The target is the NfeD-like C-terminal domain-containing protein from Oscillatoriales, possibly just one domain of it. The site combines strands and loops, with many aromatic side chains and some charged ones.

Target sequence: MPQAIEFLGESGMFFSNDKPELFSEAIEGVVEETISSLQPGRVRCFGSYWPAQLYKVECQVTLIPEQTVCIVGRVGITLLVMPR

Starting nanobody sequence: QVQLVESGGGSVQAGGSLRLSCAASGYTFGIISMGWFRQAPGKEREGVAALLVGLPGTYYADSVKGRFTVSLDNAKNTVYLQMNSLKPEDTALYYCAANRNYYDSDGELTSEIYWGQGTQVTVSA

The predicted pose of the binder on its target:
Amino acid sequence: MPQAIEFLGESGMFFSNDKPELFSEAIEGVVEETISSLQPGRVRCFGSYWPAQLYKVECQVTLIPEQTVCIVGRVGITLLVMPR
Amino acid sequence: QVQLVESGGGSVQAGGSLRLSCAASGYTFGIISMGWFRQAPGKEREGVAALLVGLPGTYYADSVKGRFTVSLDNAKNTVYLQMNSLKPEDTALYYCAANRNYYDSDGELTSEIYWGQGTQVTVSA
């Protein structure tokens, strides 16, 4: 049973998207929690923390805290990021 | 604590326009989205329009697409709903909502939803 809070925060009714939405211009973010090919992490952007995962996964890429990254898109509220 | 202060509701004839505003104040760190819900008498509350704060991404209910526009003034932490070509079925109590994320002590993503008091929109034939 979905919680009312989770329903709005990760709700399929607002920002549920089965496909990536790529941005026309990349946005700068800063890694808060390590992001690797098999381990999503988090980034700071616009006064909030966002779940984040690598876009176009490549072997042995690891983004570590305080590293600047490019935010190139999203799936739902999870951001798609690449190395700067 | 986030407070949401709504304005802009009222009565209008069908075909008219209204602009709703919702200003967020207090501790706004972690807000990732803001938007509008509505509830008509005898009906369940439904999402109307929403946007991501600081990132591209909008949502519109099918019944309002092309007529309503949601927008954000980042400097004022204020979301707007421009409602054009209003119809009697748009009559409802309109609520502003803000979704705020944070990571708890266990590192789990947690959401908090904040609601405004609601503002009445009445569209007469």
């Amino acid at each position: 049973m979905p919680q009312a809070i989770e329903f709005l925060g990760e709700s399929g009714m607002f920002f549920s998207n089965d496909k990536p939405e790529l941005f026309s211009e990349a946005i700068e973010g800063v890694v808060e929690e390590t992001i690797s090919s098999l381990q999503p992490g988090r980034v700071r952007c616009f006064g909030s923390y966002w779940p984040a995962q690598l876009y176009k996964v490549e072997c042995q890429v690891t983004l570590i805290p305080e590293q600047t990254v490019c935010i190139v898109g999203r799936v739902g509220i999870t951001l798609l990021v690449m190395p700067r | 604590q986030v407070q949401l202060v709504e304005s802009g509701g009222g009565s209008v004839q069908a075909g008219g326009s209204l602009r709703l505003s919702c200003a967020a104040s207090g501790y706004t760190f972690g807000i990732i989205s803001m938007g509008w819900f509505r509830q008509a008498p005898g009906k369940e509350r439904e999402g109307v329009a929403a946007l991501l704060v600081g990132l591209p991404g909008t949502y519109y209910a099918d019944s309002v697409k092309g007529r309503f526009t949601v927008s954000l003034d980042n400097a004022k932490n204020t979301v707007y709903l421009q409602m054009n070509s209003l119809k009697p079925e748009d009559t409802a109590l309109y609520y502003c909502a803000a979704n705020r994320n944070y990571y708890d002590s266990d590192g789990e993503l947690t959401s908090e939803i904040y609601w405004g008091q609601g503002t009445q929109v009445t569209v007469s034939a």

Numbering is sequential along each chain, not by an antibody scheme. All structures and binding effects here are computed, not measured. Mutations are in the binder, and each design builds on the best design so far, carrying forward only improvements.

L52K changes a CDR2 leucine that packs against target F15, W50 and R74. Probably, it leaves the binder binding less tightly. No reliable pose emerges, but a positive charge seems ill suited to aromatic rings and an arginine.

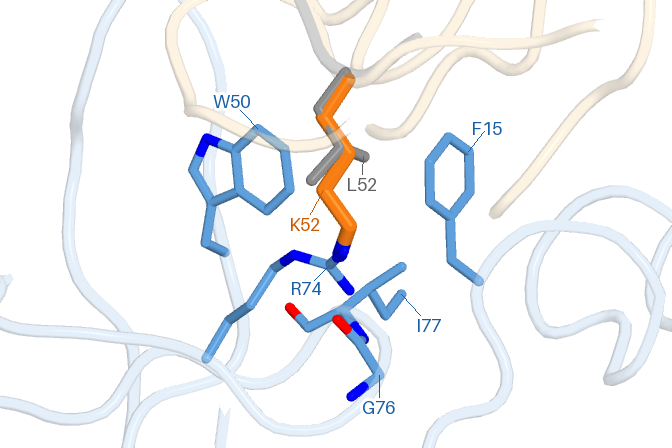
L52K, laid onto the earlier pose near target F15, W50 and R74, with the old side chain gray, the new one orange and target residues blue. In every panel, a dashed line is a polar contact in that particular model; the text follows the consensus of the predictions, so the two can differ.

S33I replaces a CDR1 serine lying against target F15. The mutant should bind more avidly than the starting design, and is kept. Isoleucine retains that contact, the pose shifts, and framework F37 gains target F7. A nonpolar side chain likely suits this greasy patch better.

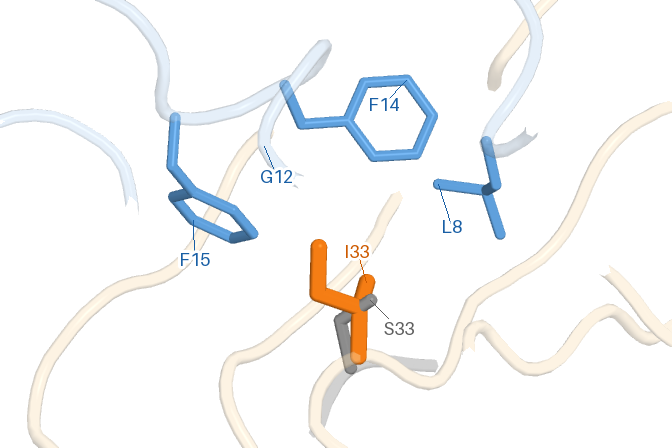
S33I with target L8, F14 and F15.

F29Y alters a CDR1 ring resting on target G47, S48 and Y49, while G54S alters a CDR2 glycine that grazes target I27 and F46. Once both are made, the predicted interaction is undermined. The placement is uncertain, and neither mutation can be singled out.

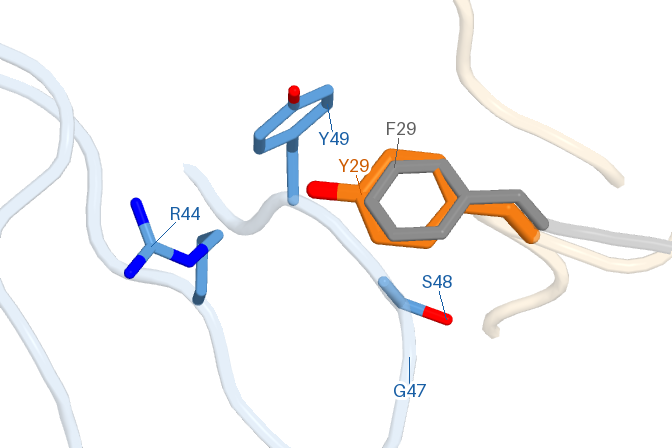
F29Y, laid onto the earlier pose, with target G47, S48 and Y49.

G54A changes that same glycine alone. Next to the best design so far, the variant is predicted to bind worse. Again there is no dependable pose. The loop may need glycine's backbone freedom, which alanine and serine both lack.

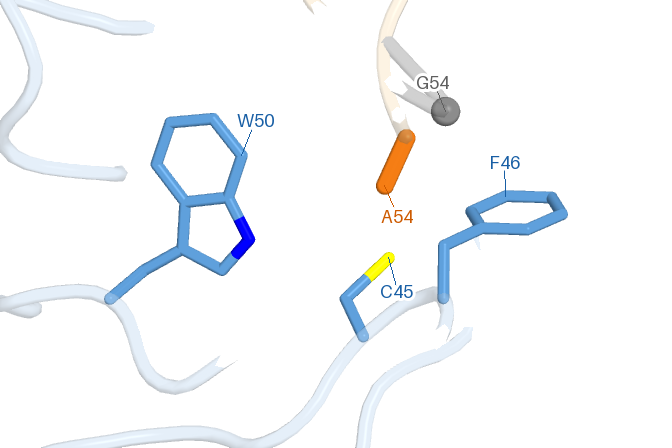
G54A, laid onto the earlier pose, with target C45, F46 and W50.

I32Q and L55I come together. CDR1 I32 contacts target W50 and I77, and CDR2 L55 contacts target F23 and W50. Probably, the pair leaves the binder binding far more tightly, and both are kept. Q32 stays on W50 and hydrogen-bonds to the target's Y49 backbone, while I55 adds target L79. As the pose shifts, binder P56 gains a backbone hydrogen bond to target R74, and binder L109 leaves target P51, among other exchanges. New polar anchors and closer packing may both help, but the credit cannot be divided.

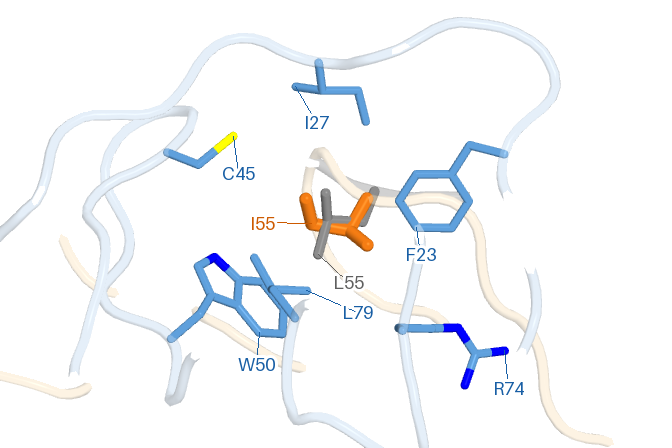
L55I with target F23, W50 and L79.

I33Y puts an aromatic ring in place of the isoleucine on target F15. The mutant should bind far less avidly than the best design so far. Tyrosine contacts target L8 instead, perhaps because it is too large for the space by F15.

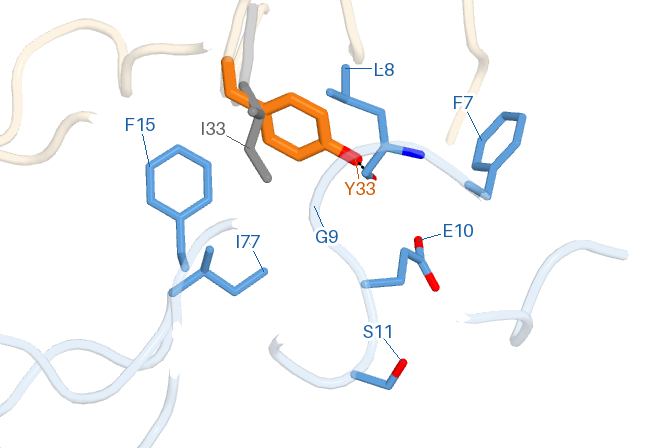
I33Y with target F7, L8 and F15.

A97L enlarges a CDR3 alanine that has no consistent target contact. Once it is made, the predicted interaction is roughly preserved, so alanine stays. Leucine reaches target L8 and binder Y59 gains target M13, but the extra packing brings no evident benefit.

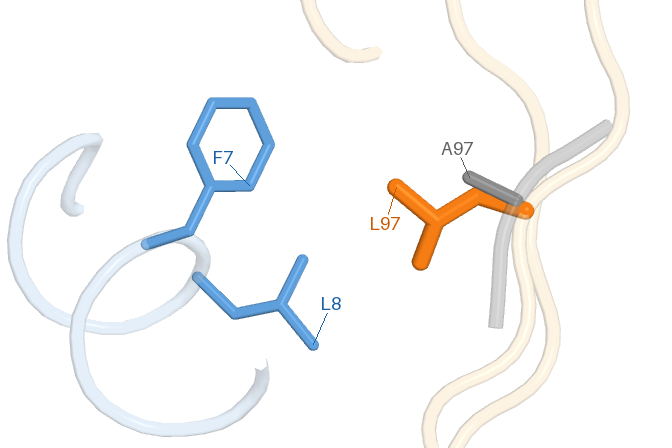
A97L with target F7 and L8.

I33T makes the side chain on target F15 smaller and polar. Next to the best design so far, the variant is predicted to bind much worse. Threonine touches target F14 and F15 and hydrogen-bonds to the F14 backbone, but the pose moves, taking binder P56 off target I27 and binder L109 off target Y49. The bond apparently cannot replace isoleucine's nonpolar bulk.

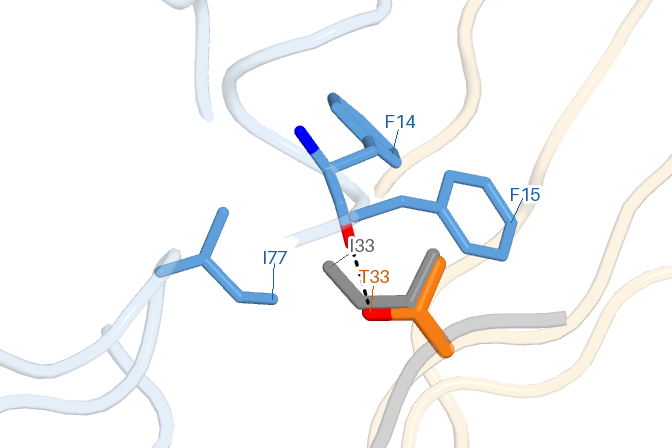
I33T with target F14, F15 and I77, the old binder laid onto the new pose.

A50P changes a CDR2 alanine tucked against target F14 and F15. Probably, it leaves the binder binding far less tightly. No convincing pose is found; proline, lacking a backbone NH, may disrupt the binder's strand here.

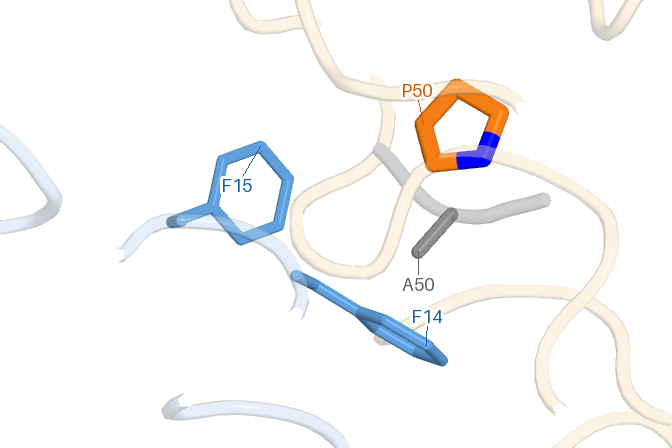
A50P, laid onto the earlier pose, with target F14 and F15.

G57L and N99Y enlarge two residues with marginal contacts, CDR2 G57 near target F15 and R74, and CDR3 N99 near target F7. The double mutant should bind much less avidly than the best design so far. L57 packs on R74 and Y99 on F7, but the pose shifts and binder F37, A50 and L52 lose target F14, F15 and R74, respectively. Bulk at either position may displace established packing.

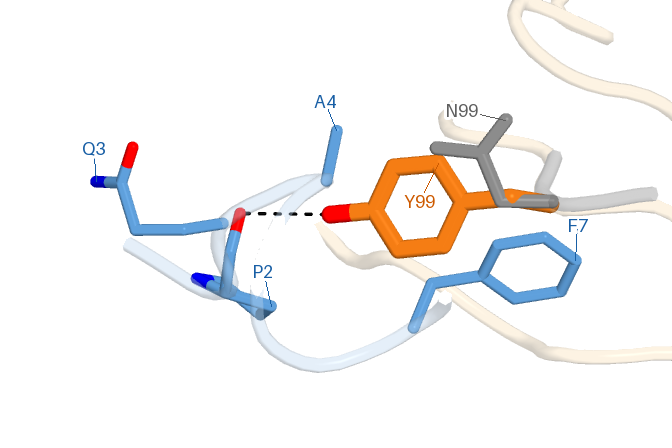
N99Y with target P2, A4 and F7.

G30L replaces a CDR1 glycine whose backbone hydrogen-bonds to that of target G47. Once it is made, the predicted interaction is severely undermined. Leucine leans on G47, its backbone bonds to target S48 instead, and the pose changes. This close approach may leave little room for a side chain.

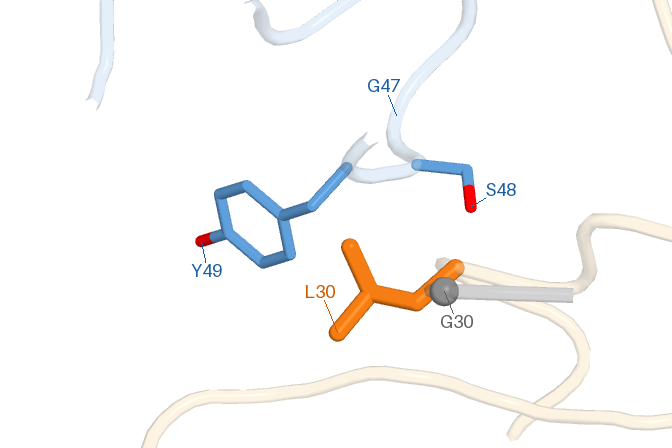
G30L with target G47, S48 and Y49.

N101M swaps a CDR3 asparagine that only brushes target Y49. Next to the best design so far, the variant is predicted to bind about equally well, so asparagine stays. Methionine packs on Y49, while binder Y103 switches its hydrogen bond from target E33 to E32, seemingly an even trade overall.

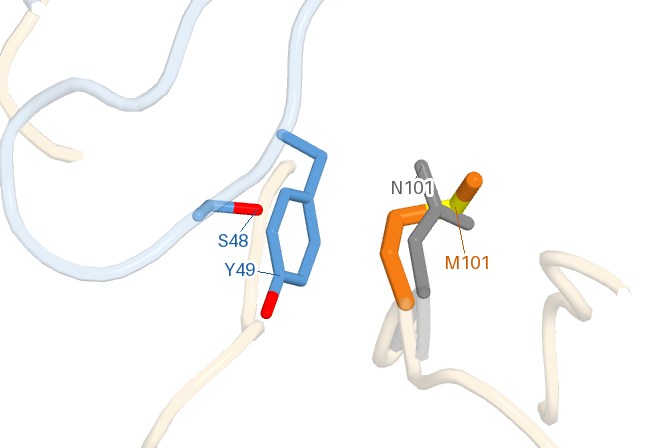
N101M with target S48 and Y49.

Y103F removes the hydroxyl from a CDR3 tyrosine that packs against target E32 and Y49 and hydrogen-bonds to target E33. Probably, it leaves the binder binding less tightly. The ring keeps its packing, which points to the lost hydrogen bond as the cause.

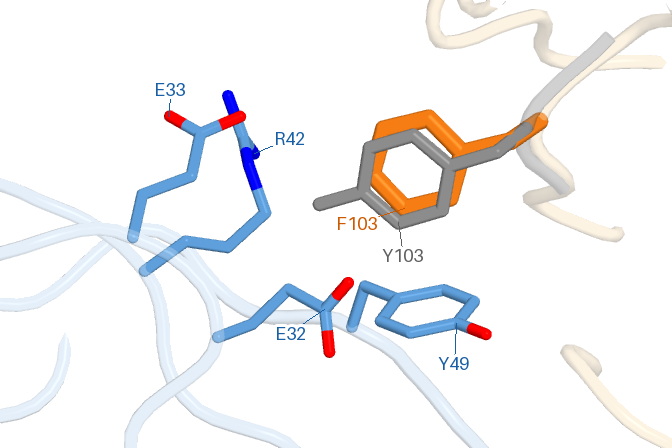
Y103F with target E32, E33 and Y49.

P56F replaces the CDR2 proline that sits on target F23 and I27 and bonds through its backbone to target R74. The mutant should bind far less avidly than the best design so far. Phenylalanine finds no lasting contact. Despite some gains elsewhere, binder I55 loses target F23 and binder F37 loses target F14. Proline's compact, rigid ring likely shapes the loop for this surface.

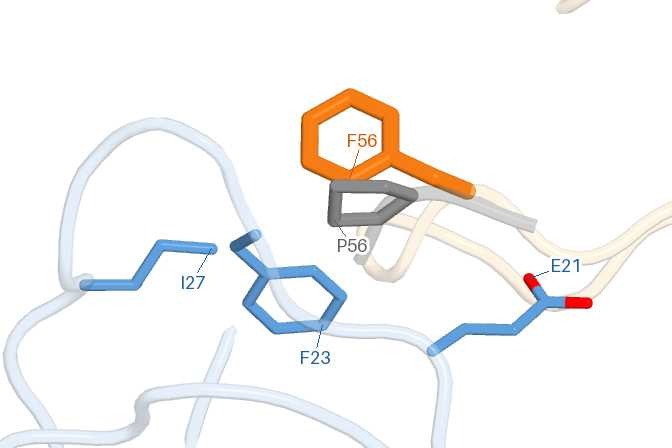
P56F with target E21, F23 and I27.

I33T returns with P56G, changing the residues on target F15 and on target F23, I27 and R74. Once both are made, the predicted interaction is greatly undermined. T33 moves to target F7, G56 only skims R74, and in the shifted pose binder A50 and L52 both lose F15. Since I33T alone already incurs a large predicted loss, the glycine's share is unknown.

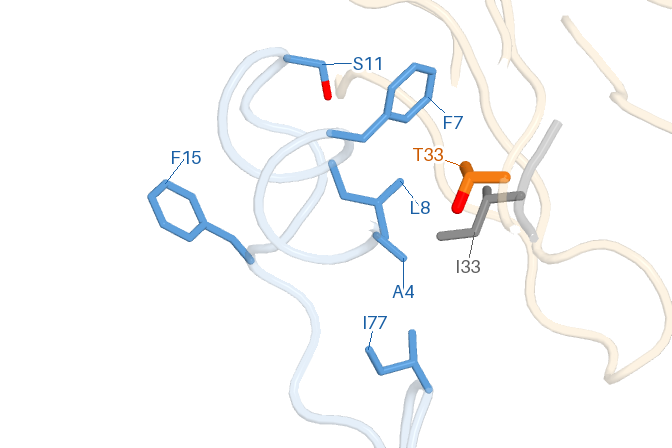
I33T with target F7, L8 and F15.

I31L changes a CDR1 residue whose backbone hydrogen-bonds to target S48. Next to the best design so far, the variant is predicted to bind better, and is kept. The same bond remains, so the contacts do not explain the gain.

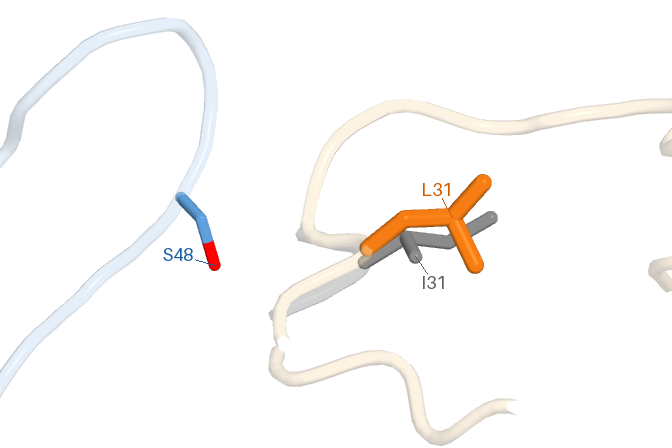
I31L with target S48.

Y59D replaces a CDR2 tyrosine packed against target F14 and F15. Probably, it leaves the binder binding more tightly, and it is kept. Aspartate still touches both and adds a hydrogen bond to the F15 backbone, which its shorter side chain may be well placed to accept. Elsewhere, binder F29 trades target Y49 for F46, binder Q32 gains target S48, and binder N101 gains Y49. Binder G30 and L31 lose their backbone bonds, so those appear dispensable.

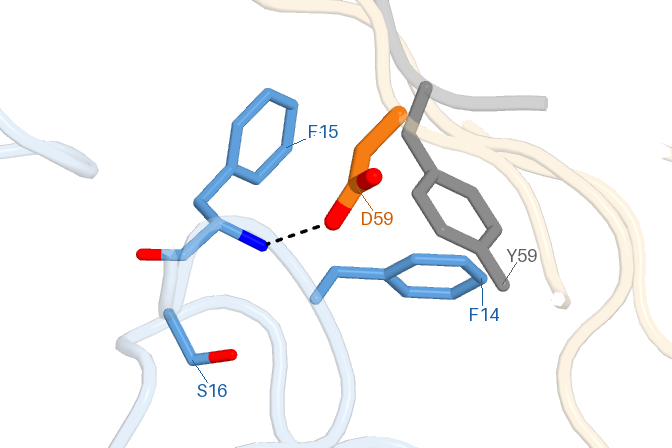
Y59D with target F14, F15 and S16.

The best design overall carries I31L, I32Q, S33I, L55I and Y59D. Its modelled interface is confident, and it is predicted to bind far better than the starting nanobody.

Final sequence: QVQLVESGGGSVQAGGSLRLSCAASGYTFGLQIMGWFRQAPGKEREGVAALLVGIPGTDYADSVKGRFTVSLDNAKNTVYLQMNSLKPEDTALYYCAANRNYYDSDGELTSEIYWGQGTQVTVSA

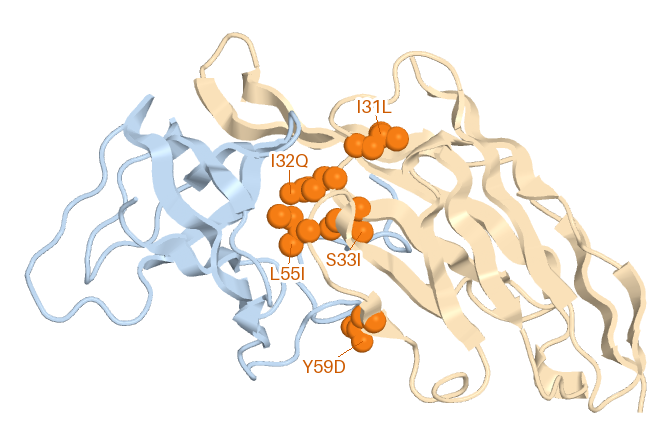
The final complex, with the target pale blue, the binder pale orange and side chains that differ from the start as orange spheres.

The predictions favor modestly sized nonpolar side chains against this target's aromatic surfaces. Binder I33, F37 and A50 cover the patch of target F7, L8, F14 and F15, with I33 ending up on F7 and L8. Binder L52, I55 and P56 cover the patch around target F23, I27, W50, R74 and L79.

They also favor well-placed hydrogen bonds: tyrosine at binder 103 to target E33, aspartate at 59 to the target's F15 backbone, and glutamine at 32 to the target's Y49 backbone, though Q32 is tested only alongside I55.

They disfavor lysine at binder 52, proline at 50, phenylalanine at 56, serine, threonine or tyrosine at 33, and the loss of glycine at 30 or 54. Adding bulk to reach more of the target brings no predicted gain at 97 or 101, and a large predicted loss at 57 and 99 together.